# Swapping antibody residues against UPF0235 protein ENG29_02130

The target is the bacterial UPF0235 protein ENG29_02130, or possibly one domain of it. The binder, an antibody Fv, meets a site spread across several strands, nearby loops and a helix.

Target sequence: MAEVNVRVYPGSAIGSIKEATDTIIRIAIKEQAREGKANRALISFLSKALSIPKSRITIVRGNKSRDKVIRIEALRIEEIINRLNKKMKP

Starting design: VH: QVQLQESGPGLVKPSETLSLTCTVSGGSFSFASWSWIRQPPGKGLEWIGYIYNSVLTKYNPSLKSRVTISVDTAKNQFSLNLNSVTAADTAVYYCARFTRTGTYVVGKSKYSAVWGQGTPVTVSS VL: DIVMTQSPLSLPVTPGEPASMSCRSSQSLLLADGENLLDWYLQKPGQSPQLLIYLASNRASGVSDRFSGSGSGTNFTLKISRVEAEDVGVYYCMQSLHTPYTFGPGTKVDIK

Predicted structure:
Amino acid sequence: MAEVNVRVYPGSAIGSIKEATDTIIRIAIKEQAREGKANRALISFLSKALSIPKSRITIVRGNKSRDKVIRIEALRIEEIINRLNKKMKP
Amino acid sequence: QVQLQESGPGLVKPSETLSLTCTVSGGSFSFASWSWIRQPPGKGLEWIGYIYNSVLTKYNPSLKSRVTISVDTAKNQFSLNLNSVTAADTAVYYCARFTRTGTYVVGKSKYSAVWGQGTPVTVSS
Amino acid sequence: DIVMTQSPLSLPVTPGEPASMSCRSSQSLLLADGENLLDWYLQKPGQSPQLLIYLASNRASGVSDRFSGSGSGTNFTLKISRVEAEDVGVYYCMQSLHTPYTFGPGTKVDIK
């Protein structure tokens, strides 16, 4: 189980991973910063990018903020970073 | 522990490419930020860019895409190429490794920073 | 770009006395987990920079407990409880929240 800092960029033209290091993960999503909608989109994006069920992804801090702490169950930080970095390669 | 040593030419002509290599001993390239920083004579420090986890690159936009940072894991090296240099690129160039180490729990990370000794580069006719 | 400023730019000190310097950022450096991505470096004459303080308040390995860092958001302070001659050099703060990573202009500490 790992807890990671995530900065969200809502209302972007394309959903993407802008950066993924052991310090911070930066994710652009298409959805606007409306309560609940952007958060559900973020969880769906991470679920797909990490190939894990949504139930293993929890926003533990920053529900109403672009700056969040996200808990990801049953993955080590190194594997999270590796999977996200692979999704960034052309 | 990890040790870094810069190498490369100390003199480069204007309009040419500056190429520097940082040789790394005692460490892995994984999960670290492998950075270049420079310091013009008598001035402060300027971050040039990094390569993280051998794949993610970020560069200072002030260098107008003249910069490339790459890793050669077989040689335990990472490199800086800076194209089309001018006198303004005269500086001491440092390579550095930045990493979080120890038990990874939010709020309990340890940072580590190791710098090379620096290599002076002069851009002159 | 996040602009970093430091004051004073020149700090003459007397050995045995405390010293204090500040660093300010144009944007908050605070992460959601409560940490600030602000580091302090010392560059002694003729040497490469060495890490003193990371994440605003944590001493790096091997750094004397005479050094302490504090602050959050946009305003940070480095203190030396009792200055020694070996503390001479330029102190830089650095932010690593947004690329390009940026350094302050430095505070030059000299013995009076």

All structures and outcomes here are predictions from a structural model, plausible but untested by experiment.

Binder residues are marked VH or VL, and unmarked residues belong to the target. Numbering is sequential along each chain, rather than following an antibody scheme. At the start, VH covers Lys18 to Asp22 and the helix around Ile81, while VL reaches Asn5, Arg26 and Arg61. Each mutant is made from, and compared with, the best design so far.

## Mutant 1

Problem: VH Phe31 rests against Glu78, Ile81 and Asn82 on the helix. What does VH p.Phe31His do?

Solution: The mutant is far less likely to bind, by the model, and is dropped. The antibody docks differently, with the histidine against Arg7. A polar ring may be a poor partner for the hydrophobic surface around Ile81.

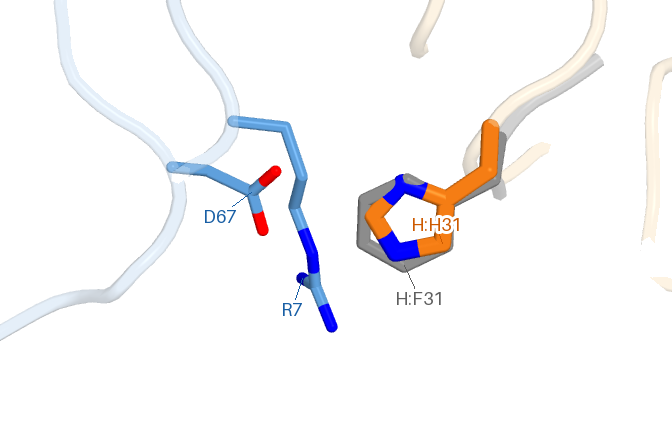
VH p.Phe31His with target Arg7 and Asp67, showing the old side chain in gray, the new one in orange and target residues in blue. These views use one predicted model apiece and draw its polar contacts as dashes; the text goes by what most predictions agree on, which may be fewer bonds.

## Mutant 2

Problem: VH Ser33 has no consistent contact with the target. How does VH p.Ser33Lys fare?

Solution: It comes out ahead in the prediction and becomes the best design so far. The lysine lies against Thr21, although VH Tyr50 loses its hydrogen bond to Glu19. The longer side chain probably spans a gap that serine could not.

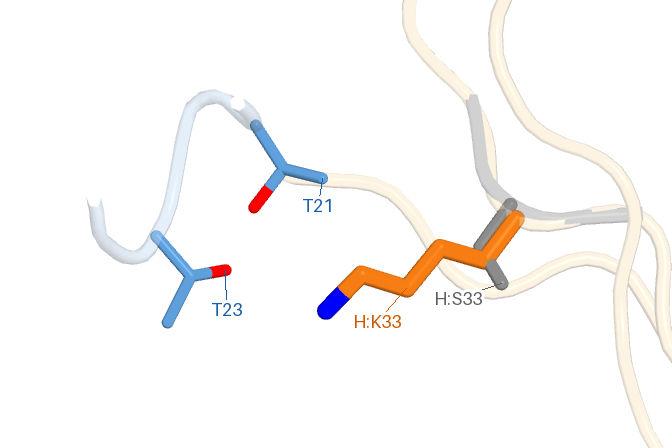
VH p.Ser33Lys beside target Thr21 and Thr23.

## Mutant 3

Problem: VH Leu56 grazes Glu19, Ala20, Thr21 and Met88. VL Asp33 hydrogen-bonds to Asn5 and Arg61, and VL His98 to Arg26. What follows from VH p.Leu56Phe + VL p.Asp33Asn + VL p.His98Gln?

Solution: This is expected to be a much weaker binder and is discarded. In a different pose, the phenylalanine meets Asn5, Ile24 and Asp67, while both new VL residues skim the helix region. The ring might favor another patch, but the swaps cannot be judged separately.

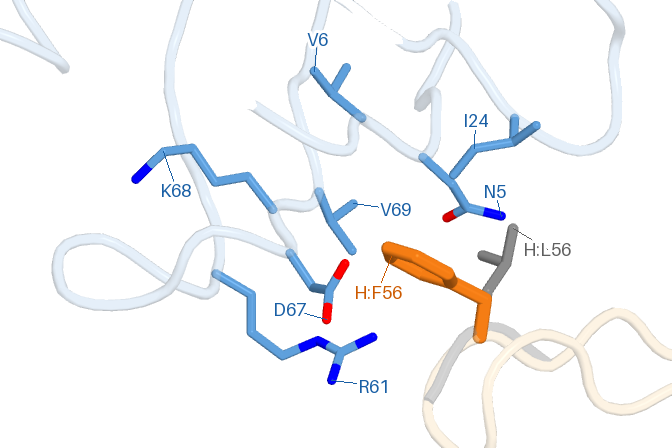
VH p.Leu56Phe among target residues including Asn5, Ile24 and Asp67.

## Mutant 4

Problem: VH Arg100 leans on Asp22 and hydrogen-bonds to its backbone, while VH Tyr111 hydrogen-bonds to Thr23. What happens with VH p.Arg100Tyr + VH p.Tyr111Ile?

Solution: By the score, the pair is far inferior, so neither swap stays. The model cannot place the antibody reliably, leaving no new contacts to interpret. Disturbing both bonds to this target loop at once may be the cause.

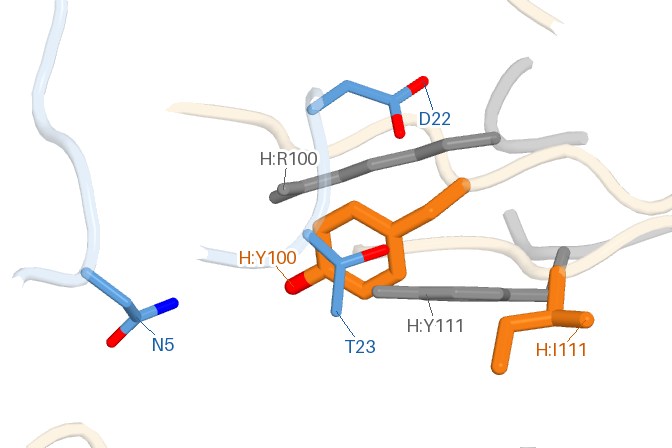
VH p.Arg100Tyr + VH p.Tyr111Ile with target Asn5, Asp22 and Thr23.

## Mutant 5

Problem: VH Phe31 covers Glu78, Ile81 and Asn82, VH Val55 brushes Asn85, and VL His98 hydrogen-bonds to Arg26. How does VH p.Phe31Val + VH p.Val55Gly + VL p.His98Phe compare?

Solution: It comes out about level in the prediction and is not adopted. The new valine touches Glu78, the glycine has no lasting contact, and the phenylalanine rests on Arg26. Hydrogen bonds gained from VH Tyr50 to Glu19 and VH Ser54 to Asn85 may offset the losses.

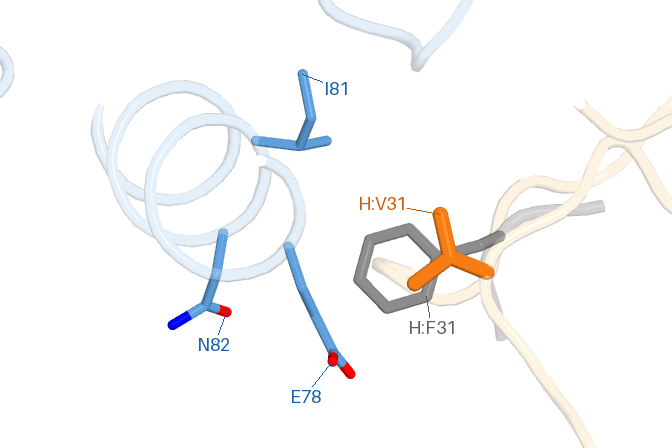
VH p.Phe31Val facing target Glu78, Ile81 and Asn82.

## Mutant 6

Problem: VH Leu56 only skims Glu19 to Thr21 and Met88. VL Asp33 hydrogen-bonds to Asn5 through its side chain, and to Asn5 and Arg61 through its backbone. What does VH p.Leu56Gln + VL p.Asp33Asn change?

Solution: The pair is expected to enhance affinity, and both swaps are carried forward. Glutamine hydrogen-bonds to the Ala20 backbone and lies against Met88. Asparagine still touches Asn5, without the former bonds. The contacts suggest that a flexible amide suits the target backbone near Ala20, though neither swap is tested alone.

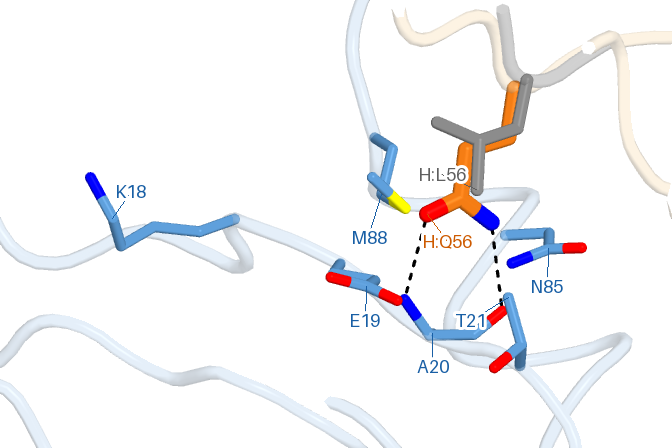
VH p.Leu56Gln with target Lys18 to Thr21, Asn85 and Met88.

## Mutant 7

Problem: VH Tyr52 sits against Thr21 and Ile81 and hydrogen-bonds to the Asp22 backbone. What is the effect of VH p.Tyr52Leu?

Solution: The mutant falls far behind in the prediction and is rejected. No dependable binding arrangement emerges. Leucine lacks both the flat ring and the hydroxyl, so it probably cannot bridge the target's loop and helix.

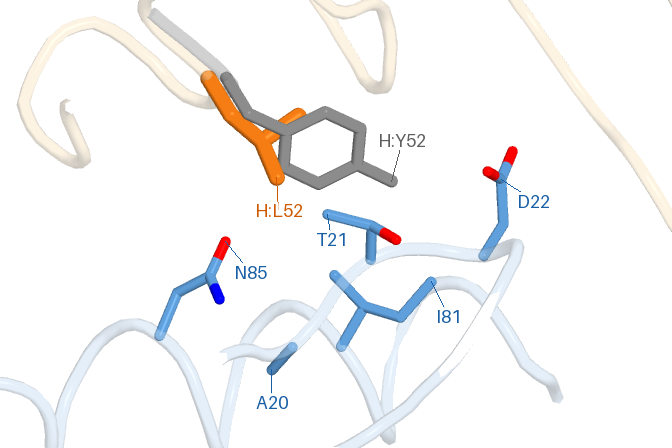
VH p.Tyr52Leu with target Ala20 to Asp22, Ile81 and Asn85.

## Mutant 8

Problem: VH Tyr111 now has no regular target partner, while VL Leu31 touches Asn5 and VL Leu37 touches Thr23. Where does VH p.Tyr111Glu + VL p.Leu31Val + VL p.Leu37Gln land?

Solution: These swaps are expected to reduce affinity greatly, and none is kept. Valine retains Asn5, glutamine scarcely reaches Thr23, and glutamate finds no stable partner. Such modest contact changes do not explain so large a drop.

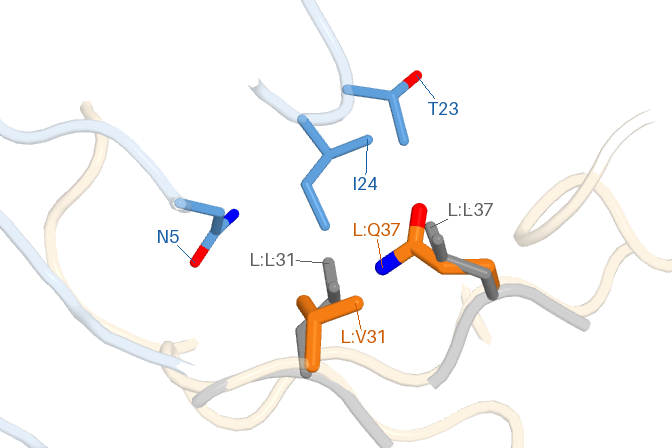
VL p.Leu31Val + VL p.Leu37Gln near target Asn5, Thr23 and Ile24.

## Mutant 9

Problem: VH Gln56 engages the Ala20 backbone and Met88. VH Val106 currently has no persistent contact, and VL His98 just reaches Arg26. What comes of VH p.Gln56Leu + VH p.Val106Thr + VL p.His98Phe?

Solution: The model makes binding much less likely, and the mutant is set aside. Leucine gives up the Ala20 bond, threonine stays unengaged, and phenylalanine brushes Arg7 and Arg26. VH Asn53 also loses its hydrogen bond to Asn85. This fits a useful role for VH Gln56 without isolating it.

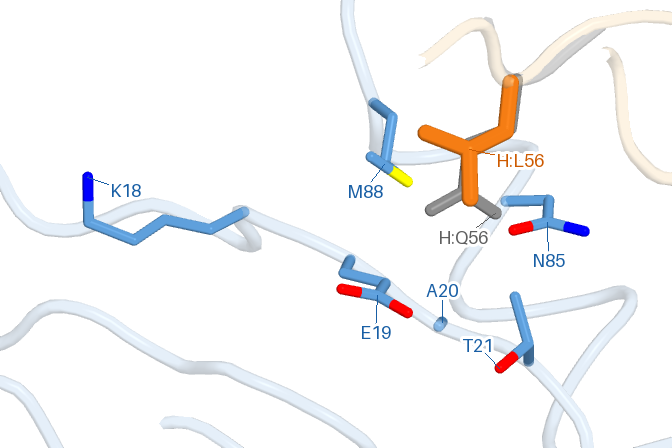
VH p.Gln56Leu alongside target Lys18 to Thr21, Asn85 and Met88.

## Mutant 10

Problem: VH Tyr52 links Thr21, Asp22 and Ile81, VH Tyr104 rests on Ile77, and VL Leu37 meets Thr23. How does VH p.Tyr52Leu + VH p.Tyr104Phe + VL p.Leu37Tyr perform?

Solution: It is greatly inferior by the score and goes no further. The pose shifts, none of the new residues holds a contact, and VH Lys33, VH Asn53 and VH Gln56 lose interactions too. Judging from mutant 7, the leucine could be enough to account for this.

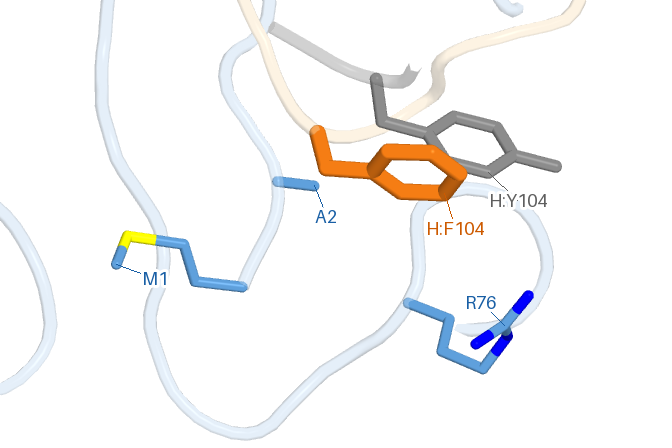
VH p.Tyr104Phe with target Met1, Ala2 and Arg76.

## Mutant 11

Problem: VH Phe31 lies across Glu78, Ile81 and Asn82, and VL Leu31 against Asn5. What results from VH p.Phe31Leu + VL p.Leu31Gly?

Solution: A far weaker binder is expected, so both swaps are dropped. The new leucine keeps Glu78 and Ile81, but glycine loses Asn5. Elsewhere, VL Leu37 leaves Thr23 and VH Lys58 loses its bond to the Lys18 backbone. Glycine may loosen the VL loop, although the VH swap could also contribute.

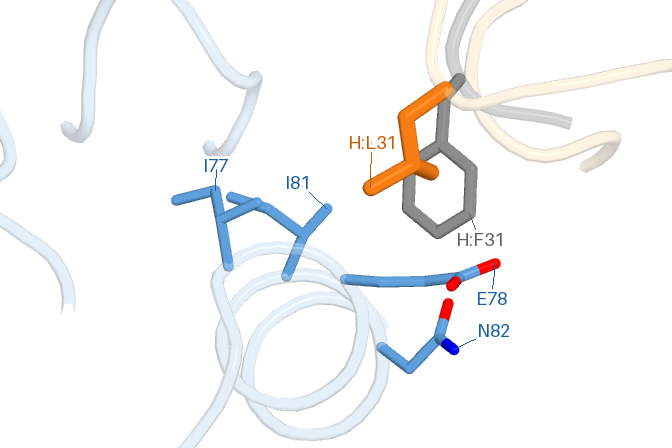
VH p.Phe31Leu beside target Ile77, Glu78, Ile81 and Asn82.

## Mutant 12

Problem: VL Ala32 touches Asp67 and Lys68, and its backbone hydrogen-bonds to Arg61. What does VL p.Ala32Pro do?

Solution: Predicted affinity is essentially unchanged, and the best design so far stands. Proline preserves those contacts and adds Asn5, while VL Asn33 gains a backbone bond to Asn5. The ring seems to fit the loop, but the extra contacts bring no clear benefit.

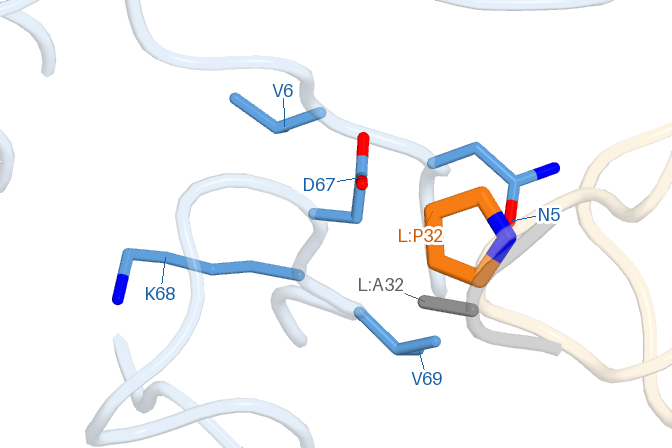
VL p.Ala32Pro with target Asn5, Val6 and Asp67 to Val69.

## Mutant 13

Problem: VH Thr101 makes no sustained contact with the target. How does VH p.Thr101Leu compare?

Solution: The mutant is about as likely to bind, by the model, and is not retained. Leucine finds no partner either, probably because this position lies too far from the target.

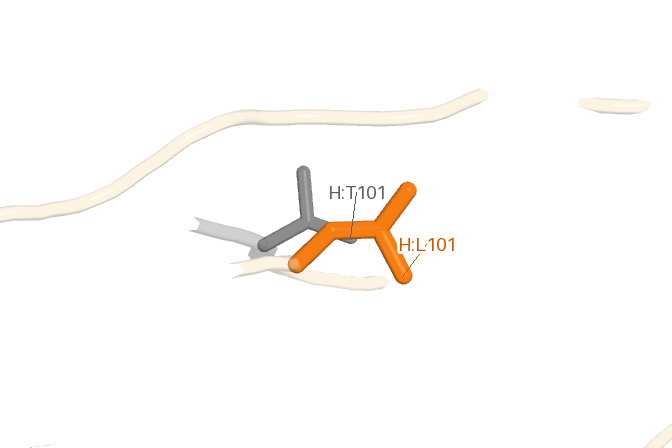
VH p.Thr101Leu, with no target residue near enough to draw.

## Mutant 14

Problem: VH Arg100 now only grazes Asp22, VH Tyr104 sits on Ile77, and VL Ala32 meets Arg61, Asp67 and Lys68. What follows from VH p.Arg100Tyr + VH p.Tyr104Arg + VL p.Ala32Pro?

Solution: The combination is superior by the score, and all three swaps are carried forward. Tyrosine lies against Asp22 and Thr23, arginine reaches Met1 and Glu3, and proline repeats its contacts from mutant 12. VH Tyr52 gains another hydrogen bond to Asp22.

The ring may cover the target loop more fully, and arginine's charge may complement Glu3. Proline alone was neutral, which points toward the VH swaps or a joint effect. VH Tyr100 also appeared in mutant 4, so its accompanying residues seem to matter.

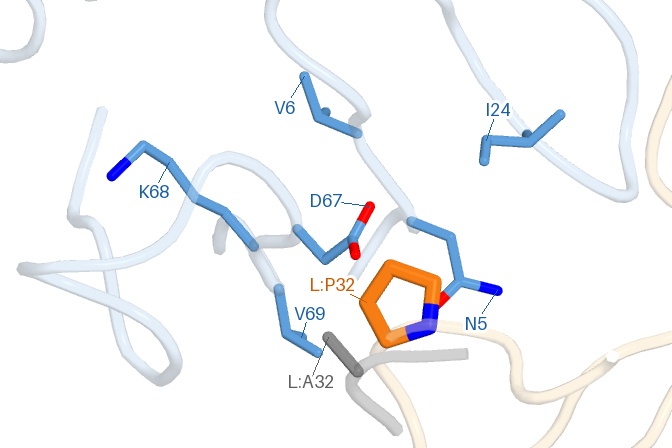
VL p.Ala32Pro amid target Asn5, Val6, Ile24 and Asp67 to Val69.

## Mutant 15

Problem: VH Tyr52 contacts Thr21, Asp22 and Ile81, VH Tyr100 covers Asp22 and Thr23, and VH Arg104 meets Met1 and Glu3. What happens with VH p.Tyr52Ser + VH p.Tyr100Arg + VH p.Arg104Asn?

Solution: A large reduction in affinity is expected, and the mutant is discarded. Arginine bonds to the Asp22 backbone and asparagine touches Ile77, but serine holds no contact. VH Asn53 and VH Val55 both release Asn85. Losing VH Tyr52 is a plausible cause, though it is not isolated here.

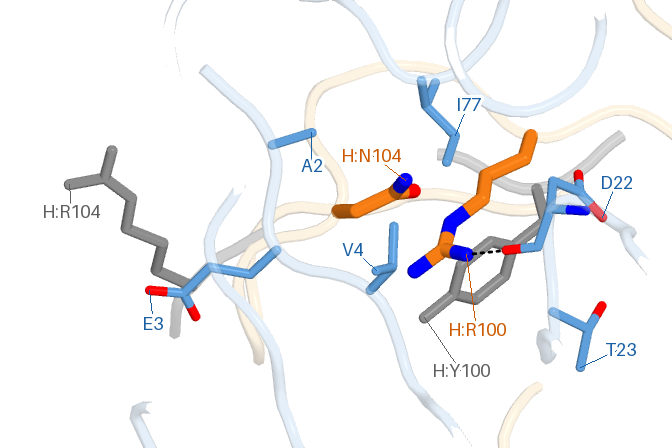
VH p.Arg104Asn + VH p.Tyr100Arg with target residues including Glu3, Asp22, Thr23 and Ile77.

## Mutant 16

Problem: VH Phe31 still rests on Glu78, Ile81 and Asn82. What does VH p.Phe31Val do alone?

Solution: The prediction is roughly a tie, and phenylalanine stays. Valine has no consistent contact, but VH Lys33 gains a hydrogen bond to Thr21 and a salt bridge to Asp22. These may compensate for contacts lost here and nearby. The ring appears dispensable, suggesting that histidine's polarity was the difficulty in mutant 1.

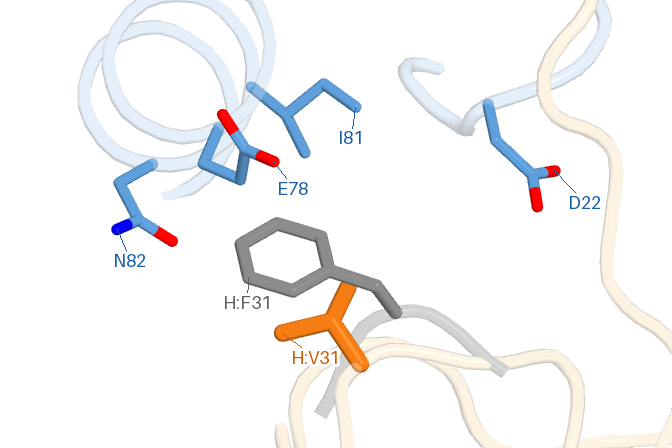
VH p.Phe31Val with target Asp22, Glu78, Ile81 and Asn82.

## Mutant 17

Problem: VH Tyr52 presses against Thr21, Asp22 and Ile81, hydrogen-bonding to both the backbone and side chain of Asp22. How does VH p.Tyr52Gln fare?

Solution: It comes out behind in the prediction, so tyrosine remains. Glutamine bonds to the Ala20 backbone instead, while VH Asn53 loses its bonds to Asn82 and Asn85 and VH Val55 leaves Asn85. A polar tip apparently cannot replace a ring that also helps seat the antibody against the helix.

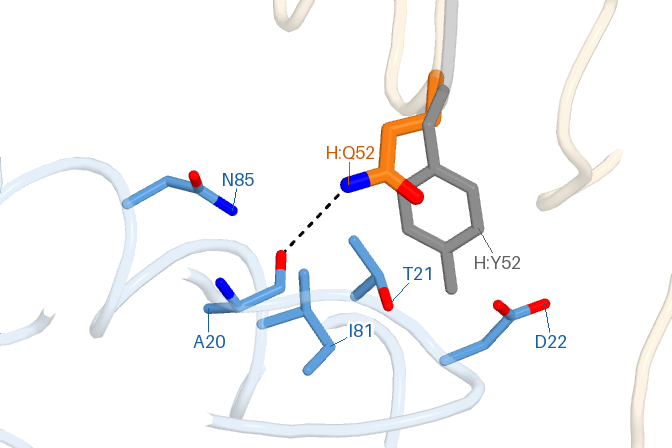
VH p.Tyr52Gln near target Ala20 to Asp22, Ile81 and Asn85.

## What the target wants

Mutant 14 is the best design overall and comes out far ahead of the start in the prediction, with a confidently modelled interface. It carries VH p.Ser33Lys + VH p.Leu56Gln + VH p.Arg100Tyr + VH p.Tyr104Arg + VL p.Ala32Pro + VL p.Asp33Asn.

Final design: VH: QVQLQESGPGLVKPSETLSLTCTVSGGSFSFAKWSWIRQPPGKGLEWIGYIYNSVQTKYNPSLKSRVTISVDTAKNQFSLNLNSVTAADTAVYYCARFTYTGTRVVGKSKYSAVWGQGTPVTVSS VL: DIVMTQSPLSLPVTPGEPASMSCRSSQSLLLPNGENLLDWYLQKPGQSPQLLIYLASNRASGVSDRFSGSGSGTNFTLKISRVEAEDVGVYYCMQSLHTPYTFGPGTKVDIK

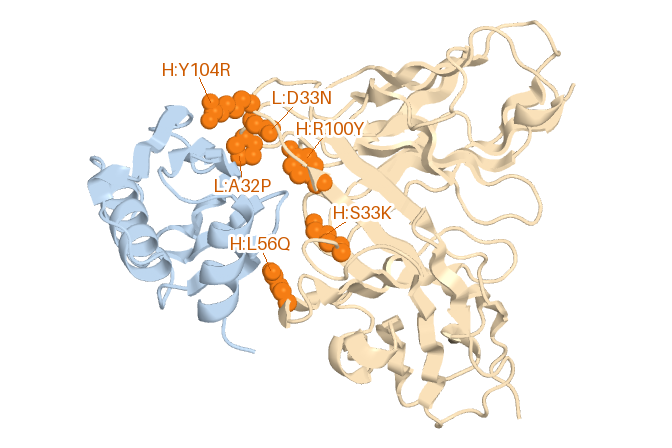
The final complex, with the target pale blue, the binder pale orange and side chains that differ from the start as orange spheres.

The predictions favor a binder centered on the target's Lys18 to Thr23 stretch and the adjoining helix. The clearest preferences are VH Tyr52, whose ring and hydroxyl bridge the two, and the long VH Lys33, which reaches Thr21 and Thr23. Around them, polar side chains supply hydrogen bonds: VH Asn53 to Asn82 and Asn85, VH Gln56 to the Ala20 backbone, and VH Lys58 to the Lys18 backbone. An aromatic VH Tyr100 over Asp22 and a positive VH Arg104 near Glu3 are also favored, although, like VH Gln56, they are supported only in combinations.

On the other side of the site, the favored design keeps VL Leu31 against Asn5 and Ile24, backbone bonds from VL Pro32 and VL Asn33 to Arg61, and VL Leu97 and VL His98 bonded to Arg26. Alanine or proline can serve at VL position 32, as can phenylalanine or valine at VH position 31.

The predictions argue against histidine at VH position 31 and against leucine or glutamine at VH position 52. Shrinking VL Leu31 or replacing VH Tyr111 also looks risky, though that evidence comes only from combined swaps.